The target is the Timeless N-terminal domain-containing protein from Oomycota.

Target sequence: MYRSLVFSILKVLVMLTMKPTNESDNIAIQLSYLRGYKHAFLQHGVIQVLMAILVEPLSREGSSRTSQDYLNMELVLTLFRNLLAIPNADSRVLTSSTNYLSRLQEDLICILHDENVFDMLLLFAETVVTDFSKTGDQVIPQAHRKPPRQQARKRHGMNDISEVFGSNTTCAVDGASA

Starting minibinder: MSLEEFFEEYLEEMKNAGPEEAEELAEELASAIEEMAEEAMKEGNYDFLQEILEALAHLLNIIQELDEDDEDDDR

This is the structural model for those sequences.
């Protein structure tokens, strides 16, 4: 219903989280602001909402997914990549009140793990390949796979399988018959 | 009026509008969001960019809640 508005919001969030350009005299200052943005993502439940945007189209049949759905999903994945790329502050230059800036990466990875983002990336890859193999008509470009997800896969812990089984994806009733 | 209140008023108008008007309002809001962020980035107004980011997070949460209400209307 609001997918085109969500698309514009996601584009802005992706733009805000892009790494600093070398043309700027203020790279250290830009990184400081990027860490504030990353911290805000951790504080507002935004990761959970981003997961909902990613998961909802995957829970529907492939024939019901639109081009807008795939664009929004790609932007969510890009946003996760951008957030993961923002480096922690060096703890040696922090005060007690700013010490949290040295742990943003670990906090983000914990949230992504708790929200099963890494497992959903594997499901997304399986779903895209399966839909392409079975239908063959509404082909979604497999050539546009995102390498940053593979980087995240190398870092996630080995102990998340039991937590994945405990996640609540049990809202199985789709109103497609309506 | 705060940025969050501005977004909430736009969404309220969209809820009360017919389908074509709601789509036009959504496009207007989308353009306003992109223009506001682009201008703040051009100016290097990072404190305002922080406000924009927090307001957009709030807006996403509201939109998600509206999608859940649409599911409840399915009979």
């Amino acid at each position: 219903m609001y997918r085109s508005l969500v698309f514009s919001i996601l584009k802005v969030l992706v733009m805000l989280t892009m790494k600093p350009t070398n043309e700027s005299d203020n790279i250290a200052i830009q990184l400081s602001y990027l860490r504030g943005y990353k911290h805000a993502f951790l504080q507002h439940g935004v990761i959970q909402v981003l997961m909902a945007i990613l998961v909802e189209p995957l829970s529907r049949e492939g024939s019901s997914r639109t081009s807008q759905d795939y664009l929004n999903m790609e932007l969510v994945l890009t946003l996760f990549r951008n957030l993961l790329a923002i480096p922690n502050a060096d703890s040696r230059v922090l005060t007690s009140s700013t010490n949290y800036l040295s742990r943003l990466q670990e906090d983000l990875i914990c949230i992504l793990h708790d929200e099963n983002v890494f497992d959903m990336l594997l499901l997304f890859a399986e779903t895209v390949v399966t839909d392409f193999s079975k239908t063959g008509d509404q082909v979604i470009p497999q050539a546009h796979r995102k390498p940053p997800r593979q980087q995240a896969r190398k870092r996630h812990g080995m102990n998340d399988i039991s937590e994945v089984f405990g996640s609540n994806t049990t809202c199985a009733v789709d109103g497609a018959s309506a | 009026m705060s940025l969050e209140e501005f977004f909430e008023e736009y969404l309220e108008e969209m809820k009360n509008a017919g389908p074509e008007e709601a789509e036009e309002l959504a496009e207007e809001l989308a353009s306003a969001i992109e223009e506001m962020a682009e201008e703040a980035m051009k100016e290097g107004n990072y404190d305002f960019l922080q406000e924009i980011l927090e307001a957009l997070a709030h807006l996403l949460n509201i939109i998600q809640e509206l999608d859940e209400d649409d599911e409840d209307d399915d009979r």

Every structure and outcome here is computed rather than measured, with each design judged at its predicted interface.

Binder L11 grazes target L5, and binder L49 rests on target L16. If we swap in L11M and L49A, does the binder hold on any differently?

Result: Yes, it is predicted to hold better, and this variant becomes the incumbent, the design we build on. M11 reaches target Y2, while A49 only brushes target L16 and Y37. The binder's Y46 backbone gains a hydrogen bond to target Y37, perhaps because alanine leaves room, though either change could explain the gain.

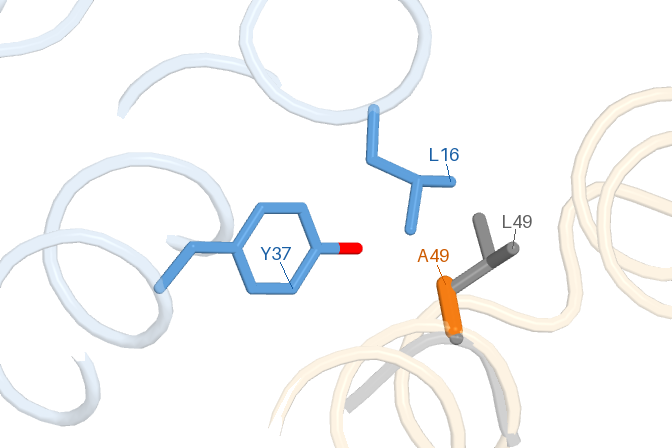
L49A beside target L16 and Y37, with the old side chain gray, the new one orange and target residues blue. These views use one predicted model apiece and draw its polar contacts as dashes; only those that persist from model to model count as bonds in the text.

Binder M41 touches target L16, L56 lies against target I9, V12 and L13, and L59 meets target I9. We need something at least as good as the incumbent. Does a variant with M41V, L56V and L59Y clear that bar?

Result: No, its predicted binding falls far short. V41 switches to target M15, V56 loses target V12, and Y59 finds no steady partner. Binder M11 also leaves target Y2. Thinner hydrophobic coverage is a likely cause.

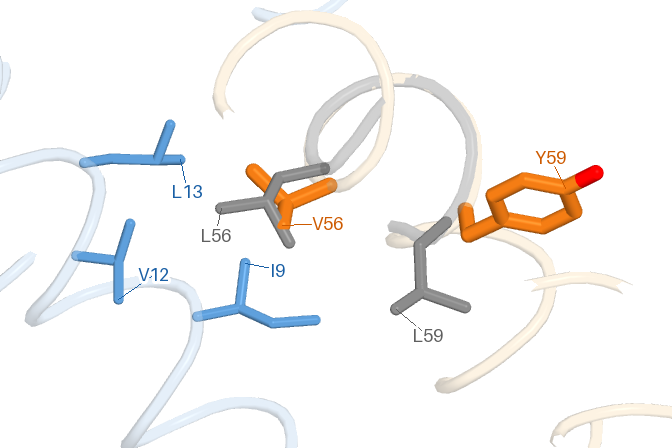
L56V and L59Y with target I9, V12 and L13.

Binder A26, E54 and D67 only skim target L5, A40 and Y2, respectively. Which direction does affinity move with A26M, E54V and D67V?

Result: The predicted affinity stays about level, so the incumbent remains. M26 settles against target M1, Y2 and L5, but binder M14 loses target Y2, and both valines stay marginal. The gain and loss may cancel.

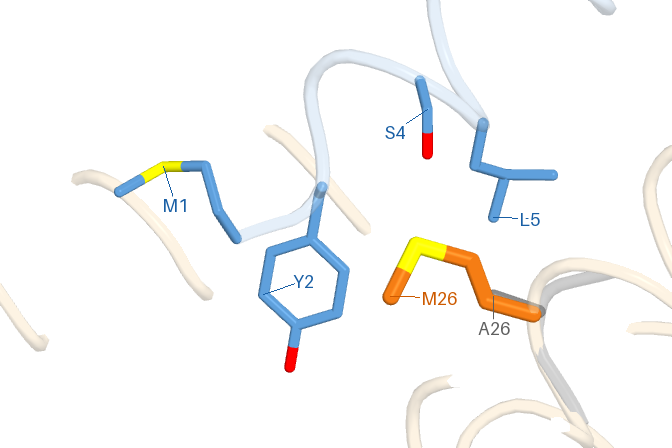
A26M near target M1, Y2 and L5.

Binder A30 grazes target L5 and S8, and A37 sits on target V12. Binder E34 lies against target S8, hydrogen-bonds to it and forms a salt bridge with target K11. Does a variant with A30G, E34R and A37I retain less affinity than the incumbent?

Result: Yes, far less in the prediction. R34 puts a positive charge near target K11, probably turning attraction into repulsion, and glycine may loosen the helix. I37 adds contact with target L16, but the backbone bond to target Y37 disappears.

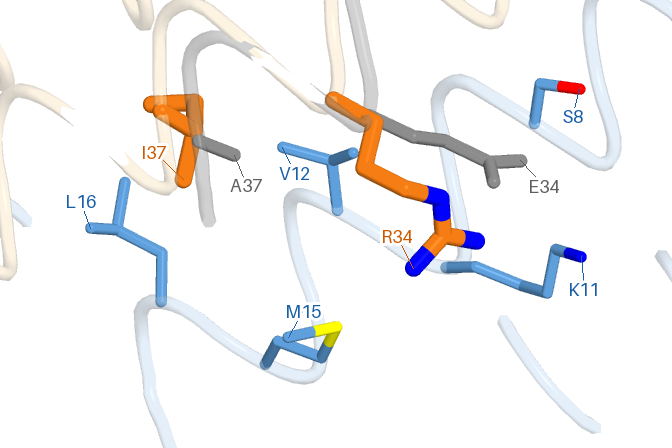
E34R and A37I with target S8, K11, V12 and L16.

Binder E34 holds target S8 and K11, while Q50 leans on target Y37. Binder Y46 touches target Q30 and Y33 and makes the backbone bond to Y37. How would E34D, Y46L and Q50R change the interaction?

Result: They are predicted to weaken it. The shorter D34 hardly reaches target S8 and K11. L46 keeps target Y33 and the backbone bond, and R50 still meets target Y37. The lost polar contacts may matter, but this step cannot separate them from the other changes.

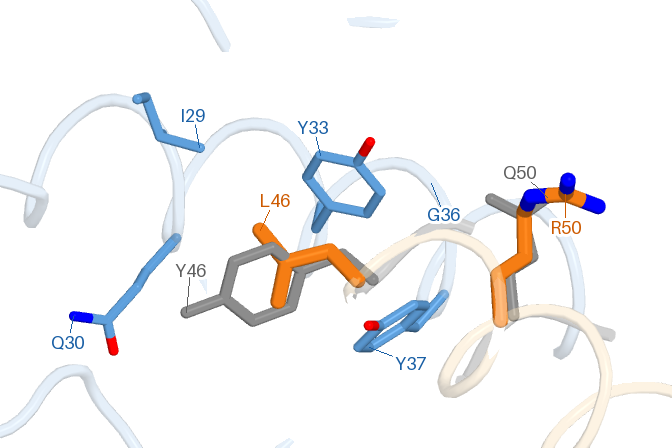
Y46L and Q50R with target Q30, Y33 and Y37.

Binder L29 touches target L5, and L53 nestles among target L13, L16, Y37 and F41. With L29I and L53S swapped in, is the hold any different?

Result: Yes, the modelled hold is much weaker. I29 keeps target L5, but S53 retains only target Y37, and the backbone bond to that tyrosine goes. A small polar serine probably leaves this hydrophobic pocket underfilled.

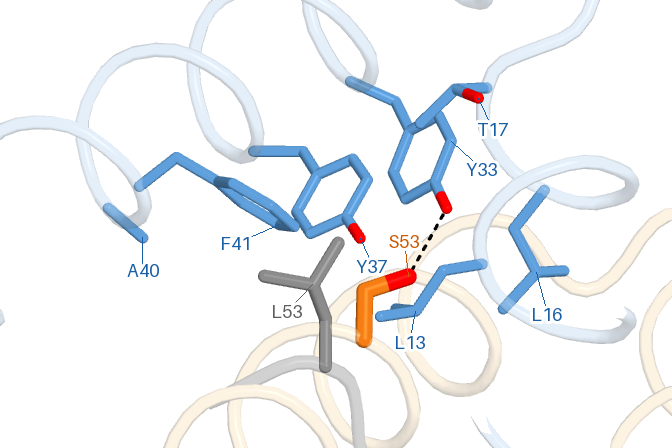
L53S among target L13, L16, Y37 and F41.

Binder A26 skims target L5, L53 fills that same pocket, and L56 covers target I9, V12 and L13. Can a variant with A26L, L53M and L56I at least match the incumbent?

Result: No, it is predicted to fall short. L26 gains target M1, Y2 and L5, while M53 and I56 keep their predecessors' partners. The backbone bond to target Y37 is lost, however, and the new shapes may fit less comfortably against the same neighbours.

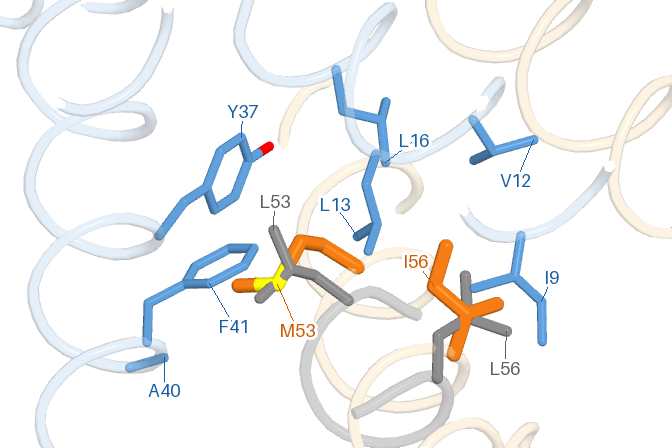
L53M and L56I with target I9, V12, L13, L16, Y37 and F41.

Binder D47 touches target Y33, L56 spans target I9, V12 and L13, and L66 meets target Y2. Which way does affinity go with D47Y, L56I and L66S?

Result: Downward, as computed. Y47 only grazes target Y33, S66 has no steady contact, and I56 keeps the same partners. Both steps containing L56I fare worse, hinting that branching near the backbone suits this site poorly, although neither isolates it.

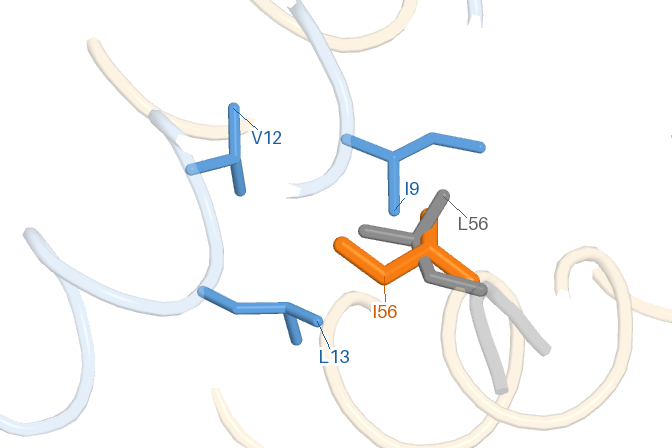
L56I against target I9, V12 and L13.

Binder A22 and A26 lightly brush target M1 and L5, respectively, while L53 sits among target L13, L16, Y37 and F41. Do A22I, A26L and L53Q leave less affinity than the incumbent has?

Result: Yes, predicted affinity is far lower. The binder cannot be placed with confidence, so there are no reliable contacts to explain why. One plausible cost is burying glutamine's polar amide in a hydrophobic pocket.

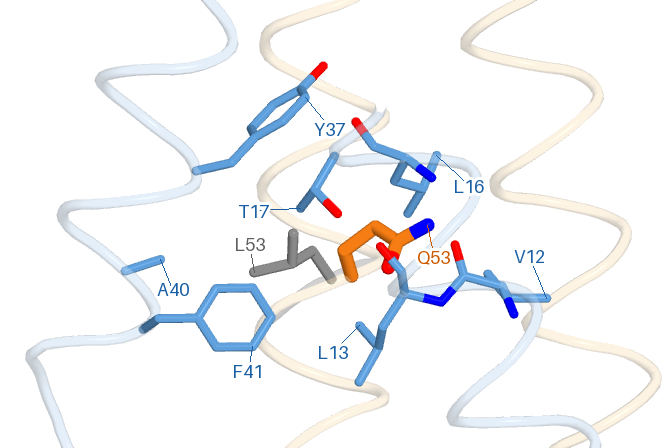
L53Q, with the variant laid onto the earlier design's pose, near target L13, L16, Y37 and F41.

Binder E34 pairs with target S8 and K11, and L56 rests on target I9, V12 and L13. What would E34Y and L56F do to the interaction?

Result: They are expected to weaken it greatly. Y34 still hydrogen-bonds to target S8 and lies against K11 and V12, but the salt bridge is gone, as is the backbone bond to target Y37. F56 keeps leucine's partners. Lost charge pairing, aromatic crowding or both could be responsible.

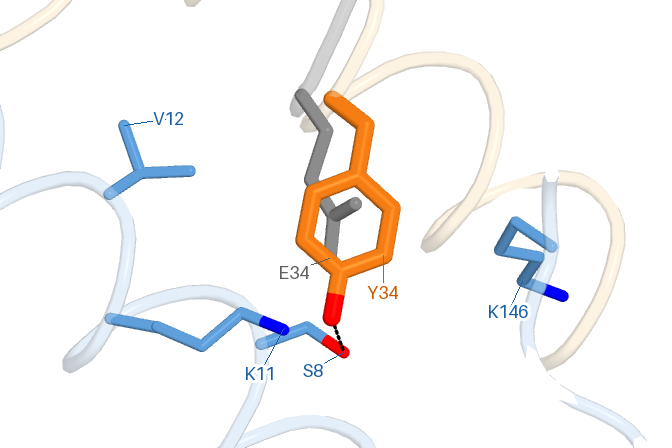
E34Y beside target S8, K11 and V12.

Binder E34 engages target S8 and K11, L53 contacts target L13, L16, Y37 and F41, and L66 touches target Y2. If we swap in E34D, L53V and L66G, does the binder hold differently?

Result: Not really; the predicted hold is about the same, and we keep the incumbent. This time D34 preserves the salt bridge to target K11, and V53 reaches all of leucine's partners. G66 has no steady contact. Shorter side chains seem tolerable when charge pairing and pocket contacts survive, and L66 looks dispensable.

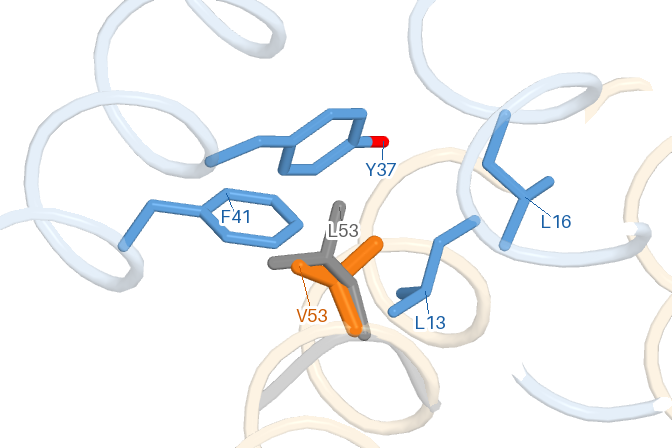
L53V, with the old binder laid onto the new pose, among target L13, L16, Y37 and F41.

Binder M41, Q50 and L66 lie against target L16, Y37 and Y2, respectively. Does a variant with M41R, Q50E and L66F meet the incumbent's standard?

Result: No, its computed binding is far poorer, and the pose shifts. R41 hydrogen-bonds to the target backbone at M15, L16, M18 and K19, E50 leaves target Y37, and F66 keeps target Y2. Meanwhile binder E34 loses its hydrogen bond to target S8, and binder L53 loses target L16. The new bonds apparently fail to repay the disturbed fit.

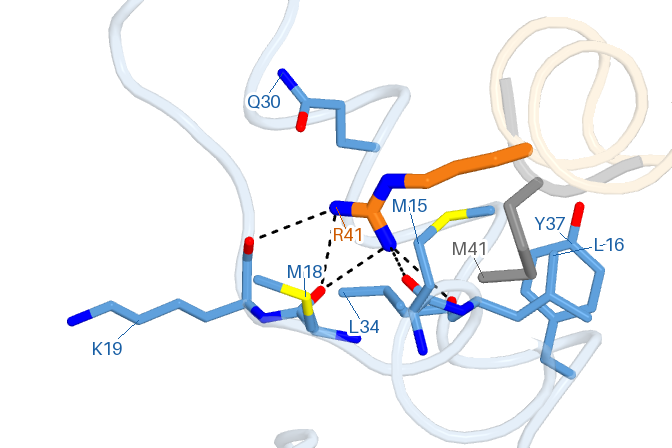
M41R, with the old binder laid onto the new pose, near target M15, L16, M18 and K19.

Binder A37 sits on target V12, A49 grazes target L16 and Y37, and I63 tucks against target Y2, L5 and V6. Where does affinity move with A37M, A49V and I63K?

Result: Sharply downward in the prediction, with no trustworthy arrangement of the complex to inspect. Lysine would bring charge to a hydrophobic patch, and the larger residues at binder positions 37 and 49 might crowd the interface.

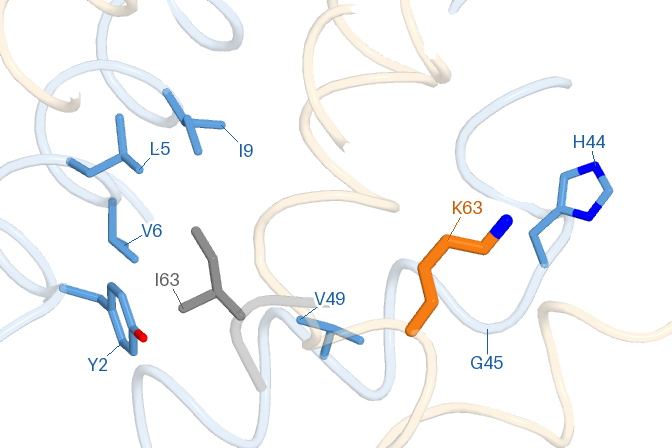
I63K, with the variant laid onto the earlier design's pose, near target Y2, L5 and V6.

Binder Y46 touches target Q30 and Y33, with its backbone bonded to target Y37. Binder N61 meets target V49, and D67 skims target Y2. Does a variant with Y46L, N61I and D67Q retain less affinity than the incumbent?

Result: No, it is predicted to have more, and it becomes the incumbent. L46 keeps only target Y33, I61 lies against target H44, and Q67 makes fuller contact with target Y2. Added packing at 61 and 67 may explain the gain, though no change is isolated. The backbone bond to target Y37 appears not to be essential.

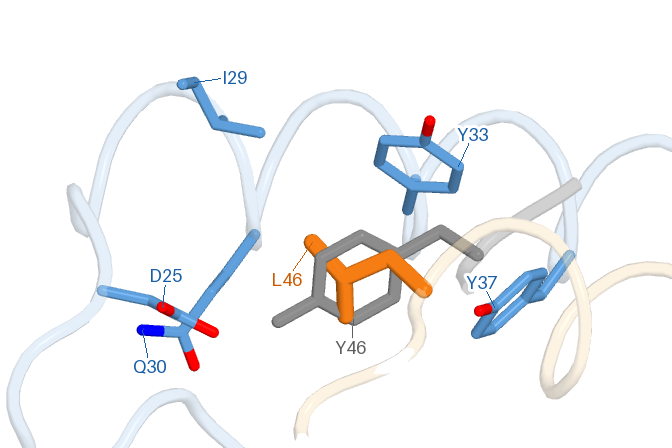
Y46L beside target Q30, Y33 and Y37.

In this incumbent, binder A37 rests on target V12, and L60 on target V6 and I9. How would A37K and L60E alter the interaction?

Result: They are predicted to weaken it severely, and no reliable binding pose emerges. Both put charges against hydrophobic target residues, where shedding water is probably too costly.

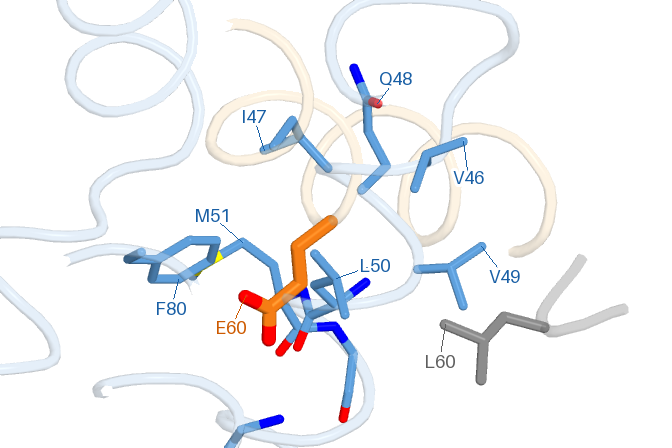
L60E, with the variant laid onto the earlier design's pose, near target V46, V49 and L50.

The best design overall carries L11M, Y46L, L49A, N61I and D67Q, and is predicted to bind better than the start, with a confidently modelled interface.

Final sequence: MSLEEFFEEYMEEMKNAGPEEAEELAEELASAIEEMAEEAMKEGNLDFAQEILEALAHLLIIIQELQEDDEDDDR

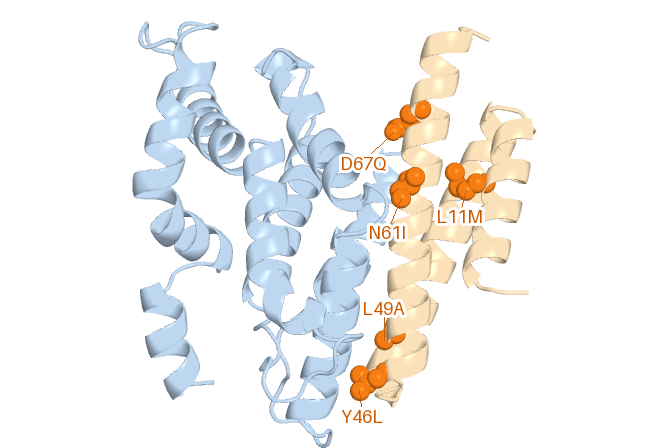
The final complex, with the target pale blue, the binder pale orange and side chains that differ from the start as orange spheres.

So what does this target want? The predictions favor a hydrophobic helical face: binder L53 among target L13, L16, Y37 and F41, binder L56 on target I9, V12 and L13, and binder L59, L60 and I63 along target Y2, L5, V6 and I9. Valine appears tolerable at 53, whereas every variant replacing leucine at 56 fares worse. Alongside, they favor a small A37 against target V12, M41 against target M15 and L16, a neutral Q50 on target Y37, and an acid at binder position 34 that reaches target K11.

At the edges, the favored combination puts binder M11 and Q67 on target Y2, L46 on target Y33 and I61 on target H44, with alanine at binder position 49. Since the changes come in groups, these preferences are inferences. The predictions argue against polar residues at binder position 53, charges at 37, 41, 60 or 63, extra bulk at 37, and a positive charge facing target K11.